Q: The target is a discoidin domain-containing protein from the Terrabacteria group: MPYSTATGGTTGTCGTSNLAQGRPASASSTENSGTPAGAAFDGNTGTRWASAWSDPQWLQVDLGVSRKICRVTLQWEAAYGKAFRLEASDDMNTWTPLYSTTTGTGGTQTLNVSGTGRYVRMTGTTRGTGYGYSLFEVQVYGTP

The starting minibinder is: RLSPERRAEFRRFMDALIARFRELVAATGDEEALLSPDSLDFAYVYARVSKYLPGVSHAQLREALRTGDYEFLLQ

Predicted structure:
């Protein structure tokens, strides 16, 4: 499956710094106060965002400025998204697709993408378990 | 073990987990698949419960889910 993960890693223009780390985050819901949106962007794989147990759910980060986005890494917890999309936006109103699947299997996914935006959002439409969505980390890479 | 506040949180969460488990059993017709060692549904539940009760065993948690009675975990 050569196109479902980064092959050979970064091209000459895709950066290696996680643009999302420490950035303001929001979500459609949280399972409890111990699983806030920010926990998916704090650089700590021992913390996680987790949603309510329904569809759809979303998790979003504000990169601060519009960026060209070339790679997104998702580190799913047990409650993964079977169907989900990644999108980018400059205004949180118009969303440009980066990636979508209906056959997600959880785990760590590294996705080569192409898009531009200040905000990056994961929207889950079908949960992979009977619970919600849960992510240890979401990392966003782009050009300077 | 748990403070009164953390016990109250645990009870609310266990009630929700058991209610959802019963819904999943009804929807799938396969209780044992939901409790299997390879089930990500079970992994979800175990990960949450073990945060409150680090010593909980898989067998203890399965019993609590099957019966709907988790009070023995708080002893």

A: Every structure and effect discussed here is predicted, and none is measured.

Q: In the first step, does changing binder leucine 40 to phenylalanine, aspartate 41 to glutamate and tyrosine 44 to glutamate impair binding?

A: Yes, predicted binding is severely impaired. In the starting binder's third helix, Leu40 rests on target Tyr80, Asp41 hydrogen-bonds to the target's Gly130 backbone, and Tyr44 hydrogen-bonds to target Glu31 and Trp53. The variant cannot be placed reliably. Glu44 may repel Glu31, though its effect is not isolated. The start remains the parent sequence.

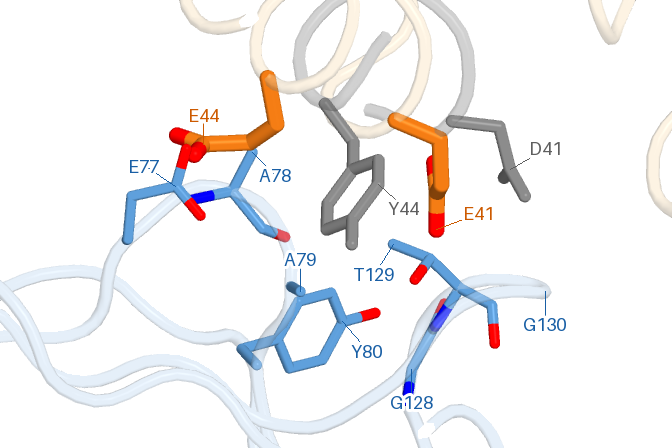
Tyrosine 44 to glutamate and aspartate 41 to glutamate on the parent's pose, with old side chains gray, new ones orange, and target residues, including Glu77 and Tyr80, blue. These views use one predicted model apiece and draw its polar contacts as dashes; only those that persist from model to model count as bonds in the text.

Q: Would glutamate 9 to aspartate, leucine 24 to arginine and aspartate 69 to lysine be a step backward?

A: Yes, modelled binding worsens sharply, leaving no dependable complex. Of the original residues, only Leu24 in the first helix steadily touches the target, at Gly130 and Tyr131, so its replacement is the likeliest cause.

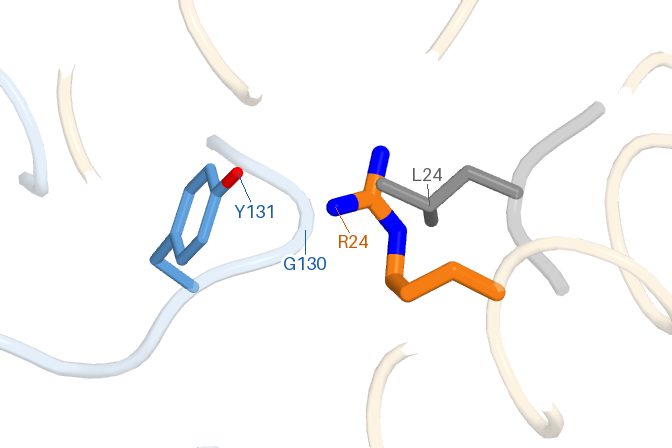
Leucine 24 to arginine, with target Gly130 and Tyr131.

Q: Does phenylalanine 13 to glutamate improve binding, or is it a liability?

A: Neither; it's predicted to be about neutral. Phe13, in the first helix, lies against target Glu31 and Trp53. Glu13 gives up that packing and brings a like charge near Glu31, but a new hydrogen bond to target Asn32 may compensate. The parent keeps Phe13.

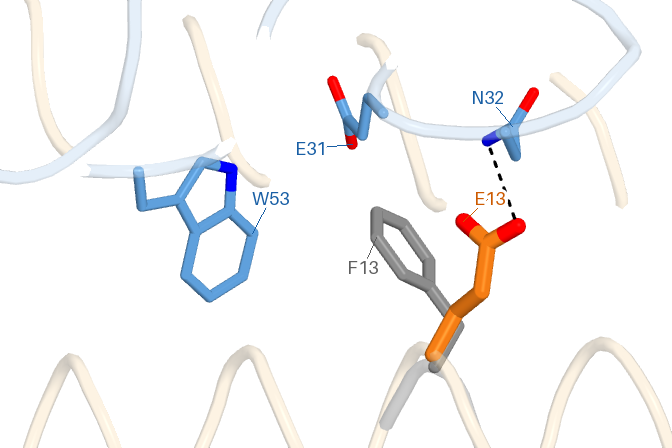
Phenylalanine 13 to glutamate, with target Glu31, Asn32 and Trp53.

Q: Is the tyrosine 44 to arginine variant worse at binding than the parent sequence?

A: Yes, far worse in the prediction, with no trustworthy placement. Besides its hydrogen bonds, Tyr44 fits against target Trp53, Ala79 and Tyr131. Arginine apparently cannot replace those interactions in this sequence.

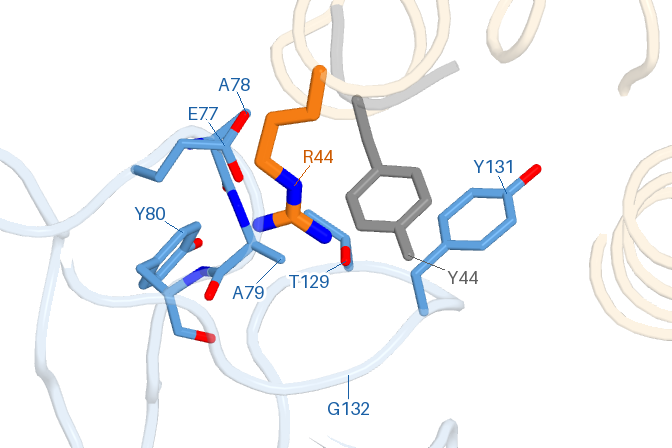
Tyrosine 44 to arginine on the parent's pose, with target Glu77, Ala79 and Tyr131.

Q: Do aspartate 41 to threonine, valine 45 to isoleucine and arginine 48 to tyrosine make this a weaker binder?

A: Yes, it is expected to be much weaker, and its position is uncertain. Binder Asp41 and Val45 both touch target Tyr131, while binder Arg48 forms salt bridges with target Glu31 and Glu77. Leaving those acids unpaired could be costly, but any of the substitutions may contribute.

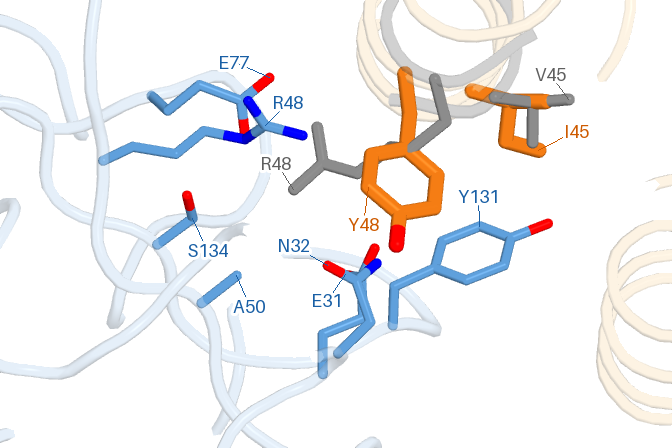
Arginine 48 to tyrosine and valine 45 to isoleucine on the parent's pose, with target Glu31, Glu77 and Tyr131.

Q: Is the alanine 16 to arginine variant worse at binding the target than the parent sequence?

A: No, it is predicted to be better, and becomes the new parent. This first-helix position touches target Trp53 before and after, so the contacts alone don't explain the gain. Arginine's longer, positively charged side chain may suit the indole ring better.

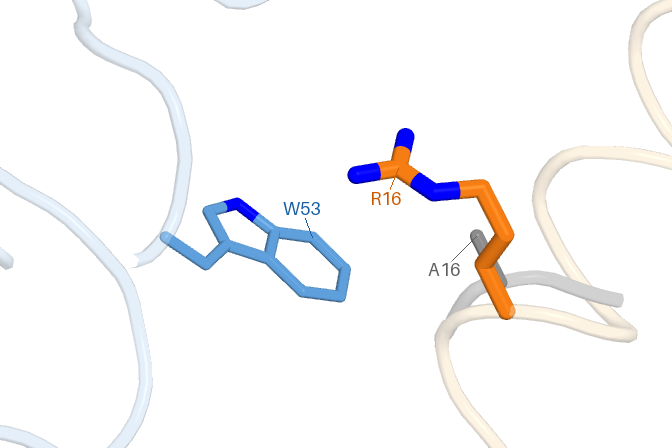
Alanine 16 to arginine, with target Trp53.

Q: Does arginine 16 to tryptophan impair binding?

A: Yes, computed binding is badly impaired, so Arg16 stays. No reliable arrangement emerges. A rigid double ring may not fit beside target Trp53, where both small alanine and flexible arginine do.

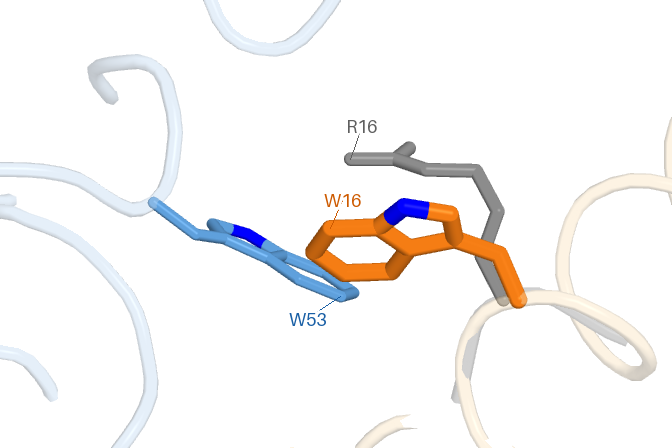
Arginine 16 to tryptophan on the parent's pose, with target Trp53.

Q: Would phenylalanine 21 to histidine be a step backward?

A: No, a predicted step forward, and His21 joins the parent sequence. Either ring only grazes target Tyr131 from the first helix. Neighboring binder Arg20 gains a hydrogen bond to the target's Trp53 backbone, so the benefit may be indirect.

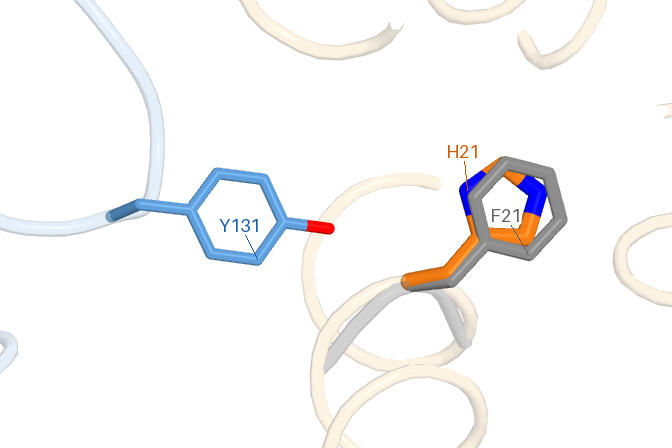
Phenylalanine 21 to histidine, with target Tyr131.

Q: Does leucine 24 to arginine alone improve binding, or is it a liability?

A: It's a major liability in the model, with no convincing bound position. Leu24 covers target Gly130 and Tyr131, a patch that probably prefers a compact nonpolar partner to a long charged one. That supports the suspicion from the second step.

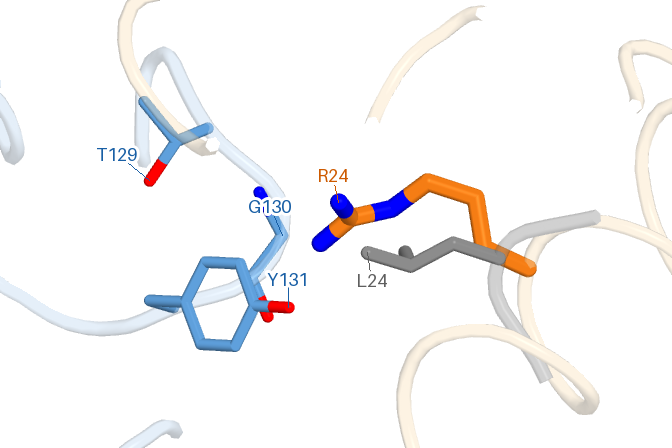
Leucine 24 to arginine on the parent's pose, with target Thr129, Gly130 and Tyr131.

Q: Is a variant with arginine 16 to alanine, leucine 40 to proline and tyrosine 44 to arginine worse at binding than the parent?

A: Yes, it is predicted to be far worse, and its contacts are uncertain. It undoes the helpful Arg16, replaces the leucine lying against target Ala78 and Tyr80, and removes Tyr44. Changing two partners of target Trp53 together may be too much.

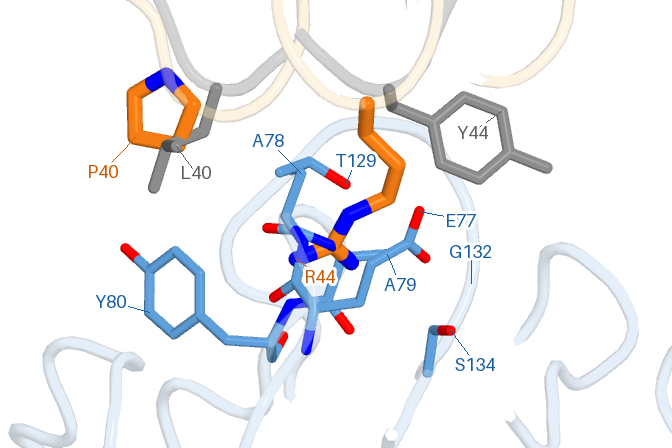
Tyrosine 44 to arginine and leucine 40 to proline on the parent's pose, with target Glu77, Ala78 and Tyr80.

Q: Do leucine 40 to proline, tyrosine 44 to arginine and arginine 48 to valine make this a weaker binder?

A: No, a stronger one by prediction, and all three enter the parent sequence. Arg44 takes over the salt bridges to target Glu31 and Glu77 from binder Arg48 and lies along target Ala78, Ala79 and Tyr131, though near the target's own Arg48. Pro40 and Val48 only brush the surface. Target Tyr131 gains packing from binder Leu17 and loses it from Asp41.

The earlier Arg44 variants keep binder Arg48, so two arginines a helical turn apart may compete for the same acids. They also lack Arg16, however, and no single substitution can take the credit.

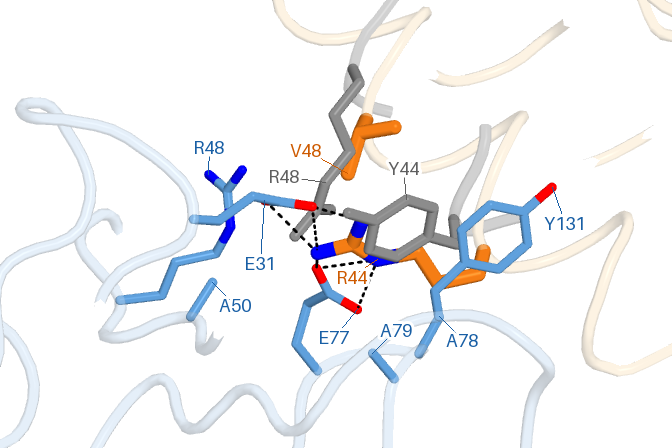
Tyrosine 44 to arginine and arginine 48 to valine, with target Glu31, Arg48, Glu77 and Tyr131.

Q: With leucine 17 to glutamine, arginine 44 to glutamine and valine 48 to glutamate, is binding to the target worse than the parent's?

A: Yes, modelled binding is far worse, with no clear docking position. Binder Leu17 offers a nonpolar surface to target Trp53 and Tyr131, which glutamine probably matches poorly. Gln44 cannot form salt bridges, and Glu48 may repel target Glu77. These effects can't be separated.

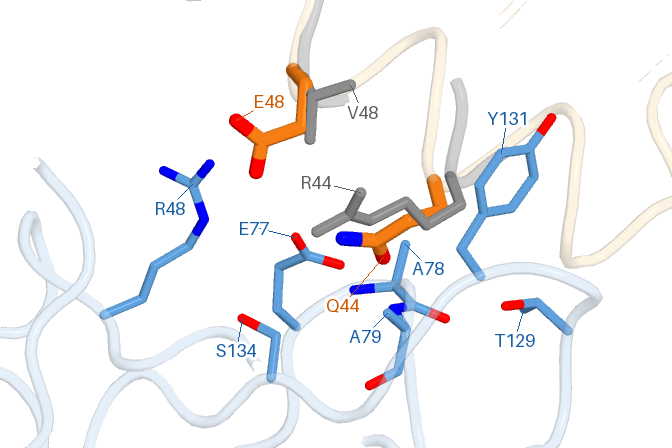
Arginine 44 to glutamine and valine 48 to glutamate on the parent's pose, with target Arg48, Glu77 and Tyr131.

Q: Does arginine 16 to proline impair binding?

A: Yes, predicted binding falls steeply. In this parent, Arg16 both leans on target Trp53 and hydrogen-bonds to the target's Glu31 backbone. Proline cannot donate that bond and may distort the first helix, although the variant gives no reliable complex to inspect.

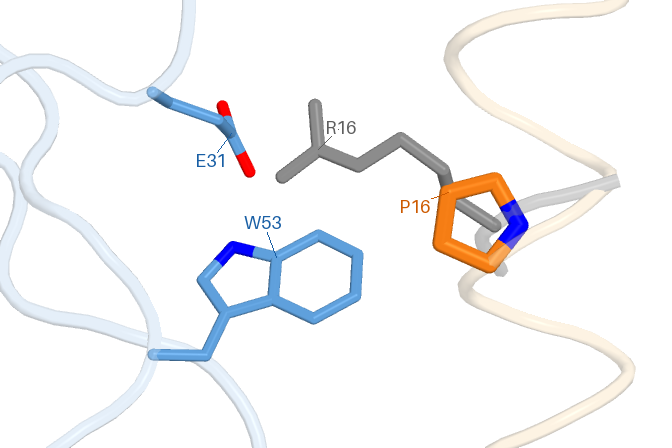
Arginine 16 to proline on the parent's pose, with target Glu31 and Trp53.

Q: Would proline 40 to tyrosine be a step backward?

A: Yes, computed binding worsens greatly, and the binder's placement becomes doubtful. Pro40 only skims target Tyr80, Gly128 and Thr129, so lost contacts explain little. A bulky ring may crowd those loops, which would also fit Phe40 in the first step.

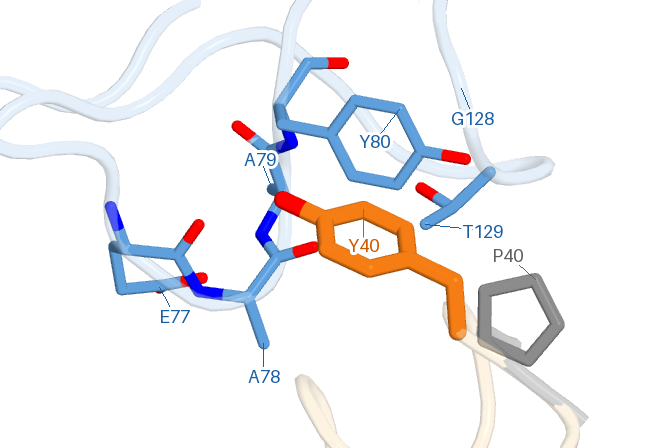
Proline 40 to tyrosine on the parent's pose, with target Tyr80, Gly128 and Thr129.

Q: Do leucine 24 to alanine, aspartate 41 to glutamine and arginine 44 to valine improve binding, or are they a liability?

A: They're a large predicted liability, yielding no credible complex. Ala24 probably covers less of target Tyr131, Gln41 may disturb the hydrogen bond to target Gly130, and Val44 has no charge to offer the target's glutamates. Their individual shares are unknown.

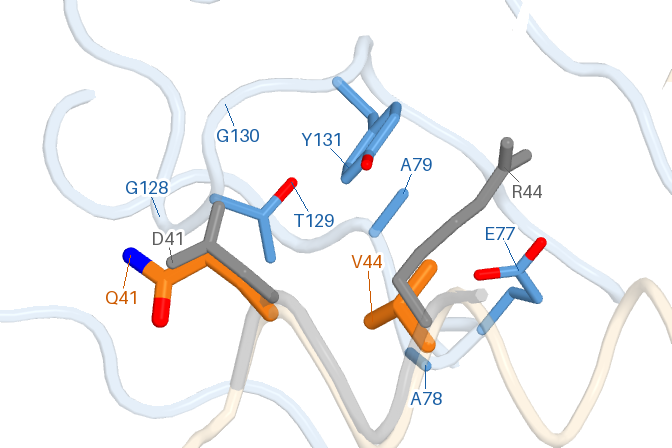
Arginine 44 to valine and aspartate 41 to glutamine on the parent's pose, with target Glu77, Gly130 and Tyr131.

Q: Is the phenylalanine 13 to isoleucine variant worse at binding than the parent sequence?

A: Yes, far worse in the model, with no settled position. Phe13 lies against target Glu31 and Trp53, yet glutamate is tolerated here in the starting sequence, so losing the ring is an incomplete explanation. Branched isoleucine may fit badly, or this parent may depend more on Phe13.

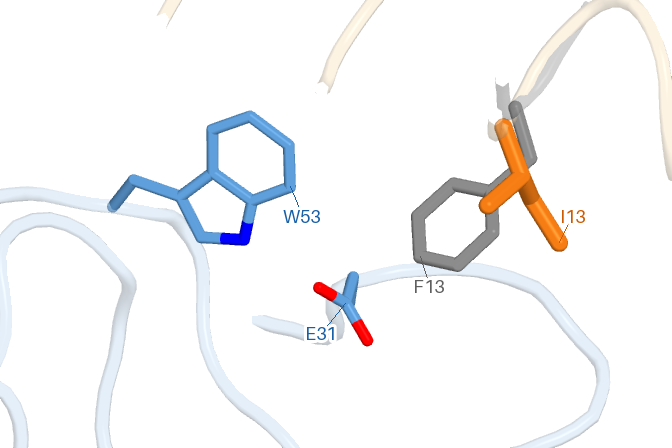
Phenylalanine 13 to isoleucine on the parent's pose, with target Glu31 and Trp53.

Q: Which design comes out best overall?

A: The one carrying Arg16, His21, Pro40, Arg44 and Val48. It is predicted to bind far better than the start, with a confidently modelled interface: RLSPERRAEFRRFMDRLIARHRELVAATGDEEALLSPDSPDFARVYAVVSKYLPGVSHAQLREALRTGDYEFLLQ

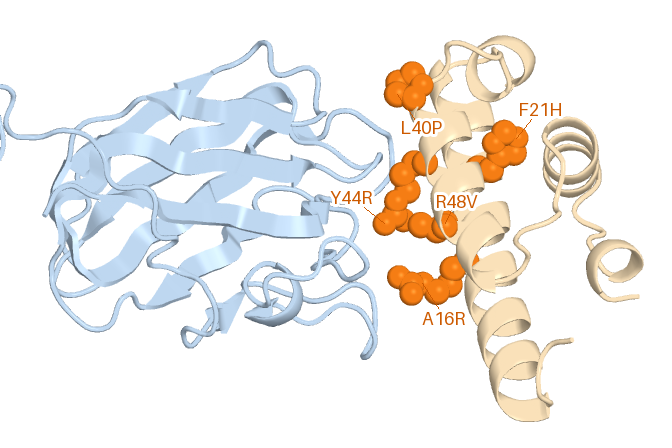
The final complex, with the target pale blue, the binder pale orange and side chains that differ from the start as orange spheres.

Q: What does this target want from a binder?

A: The predictions favor covering target Trp53 and Tyr131 with nonpolar side chains, here binder Phe13, Leu17, Leu24 and Val45. Binder Arg16 and Arg20 add packing and, like Asp41, hydrogen-bond to the target's backbone. Histidine is preferred to phenylalanine at binder position 21.

They also favor an arginine that pairs with target Glu31 and Glu77, best supplied here by Arg44 alongside Pro40 and Val48. On the binder, they argue against arginine at 24, tryptophan or proline at 16, tyrosine at 40, isoleucine at 13, and combinations that leave the target's two glutamates without a positive partner.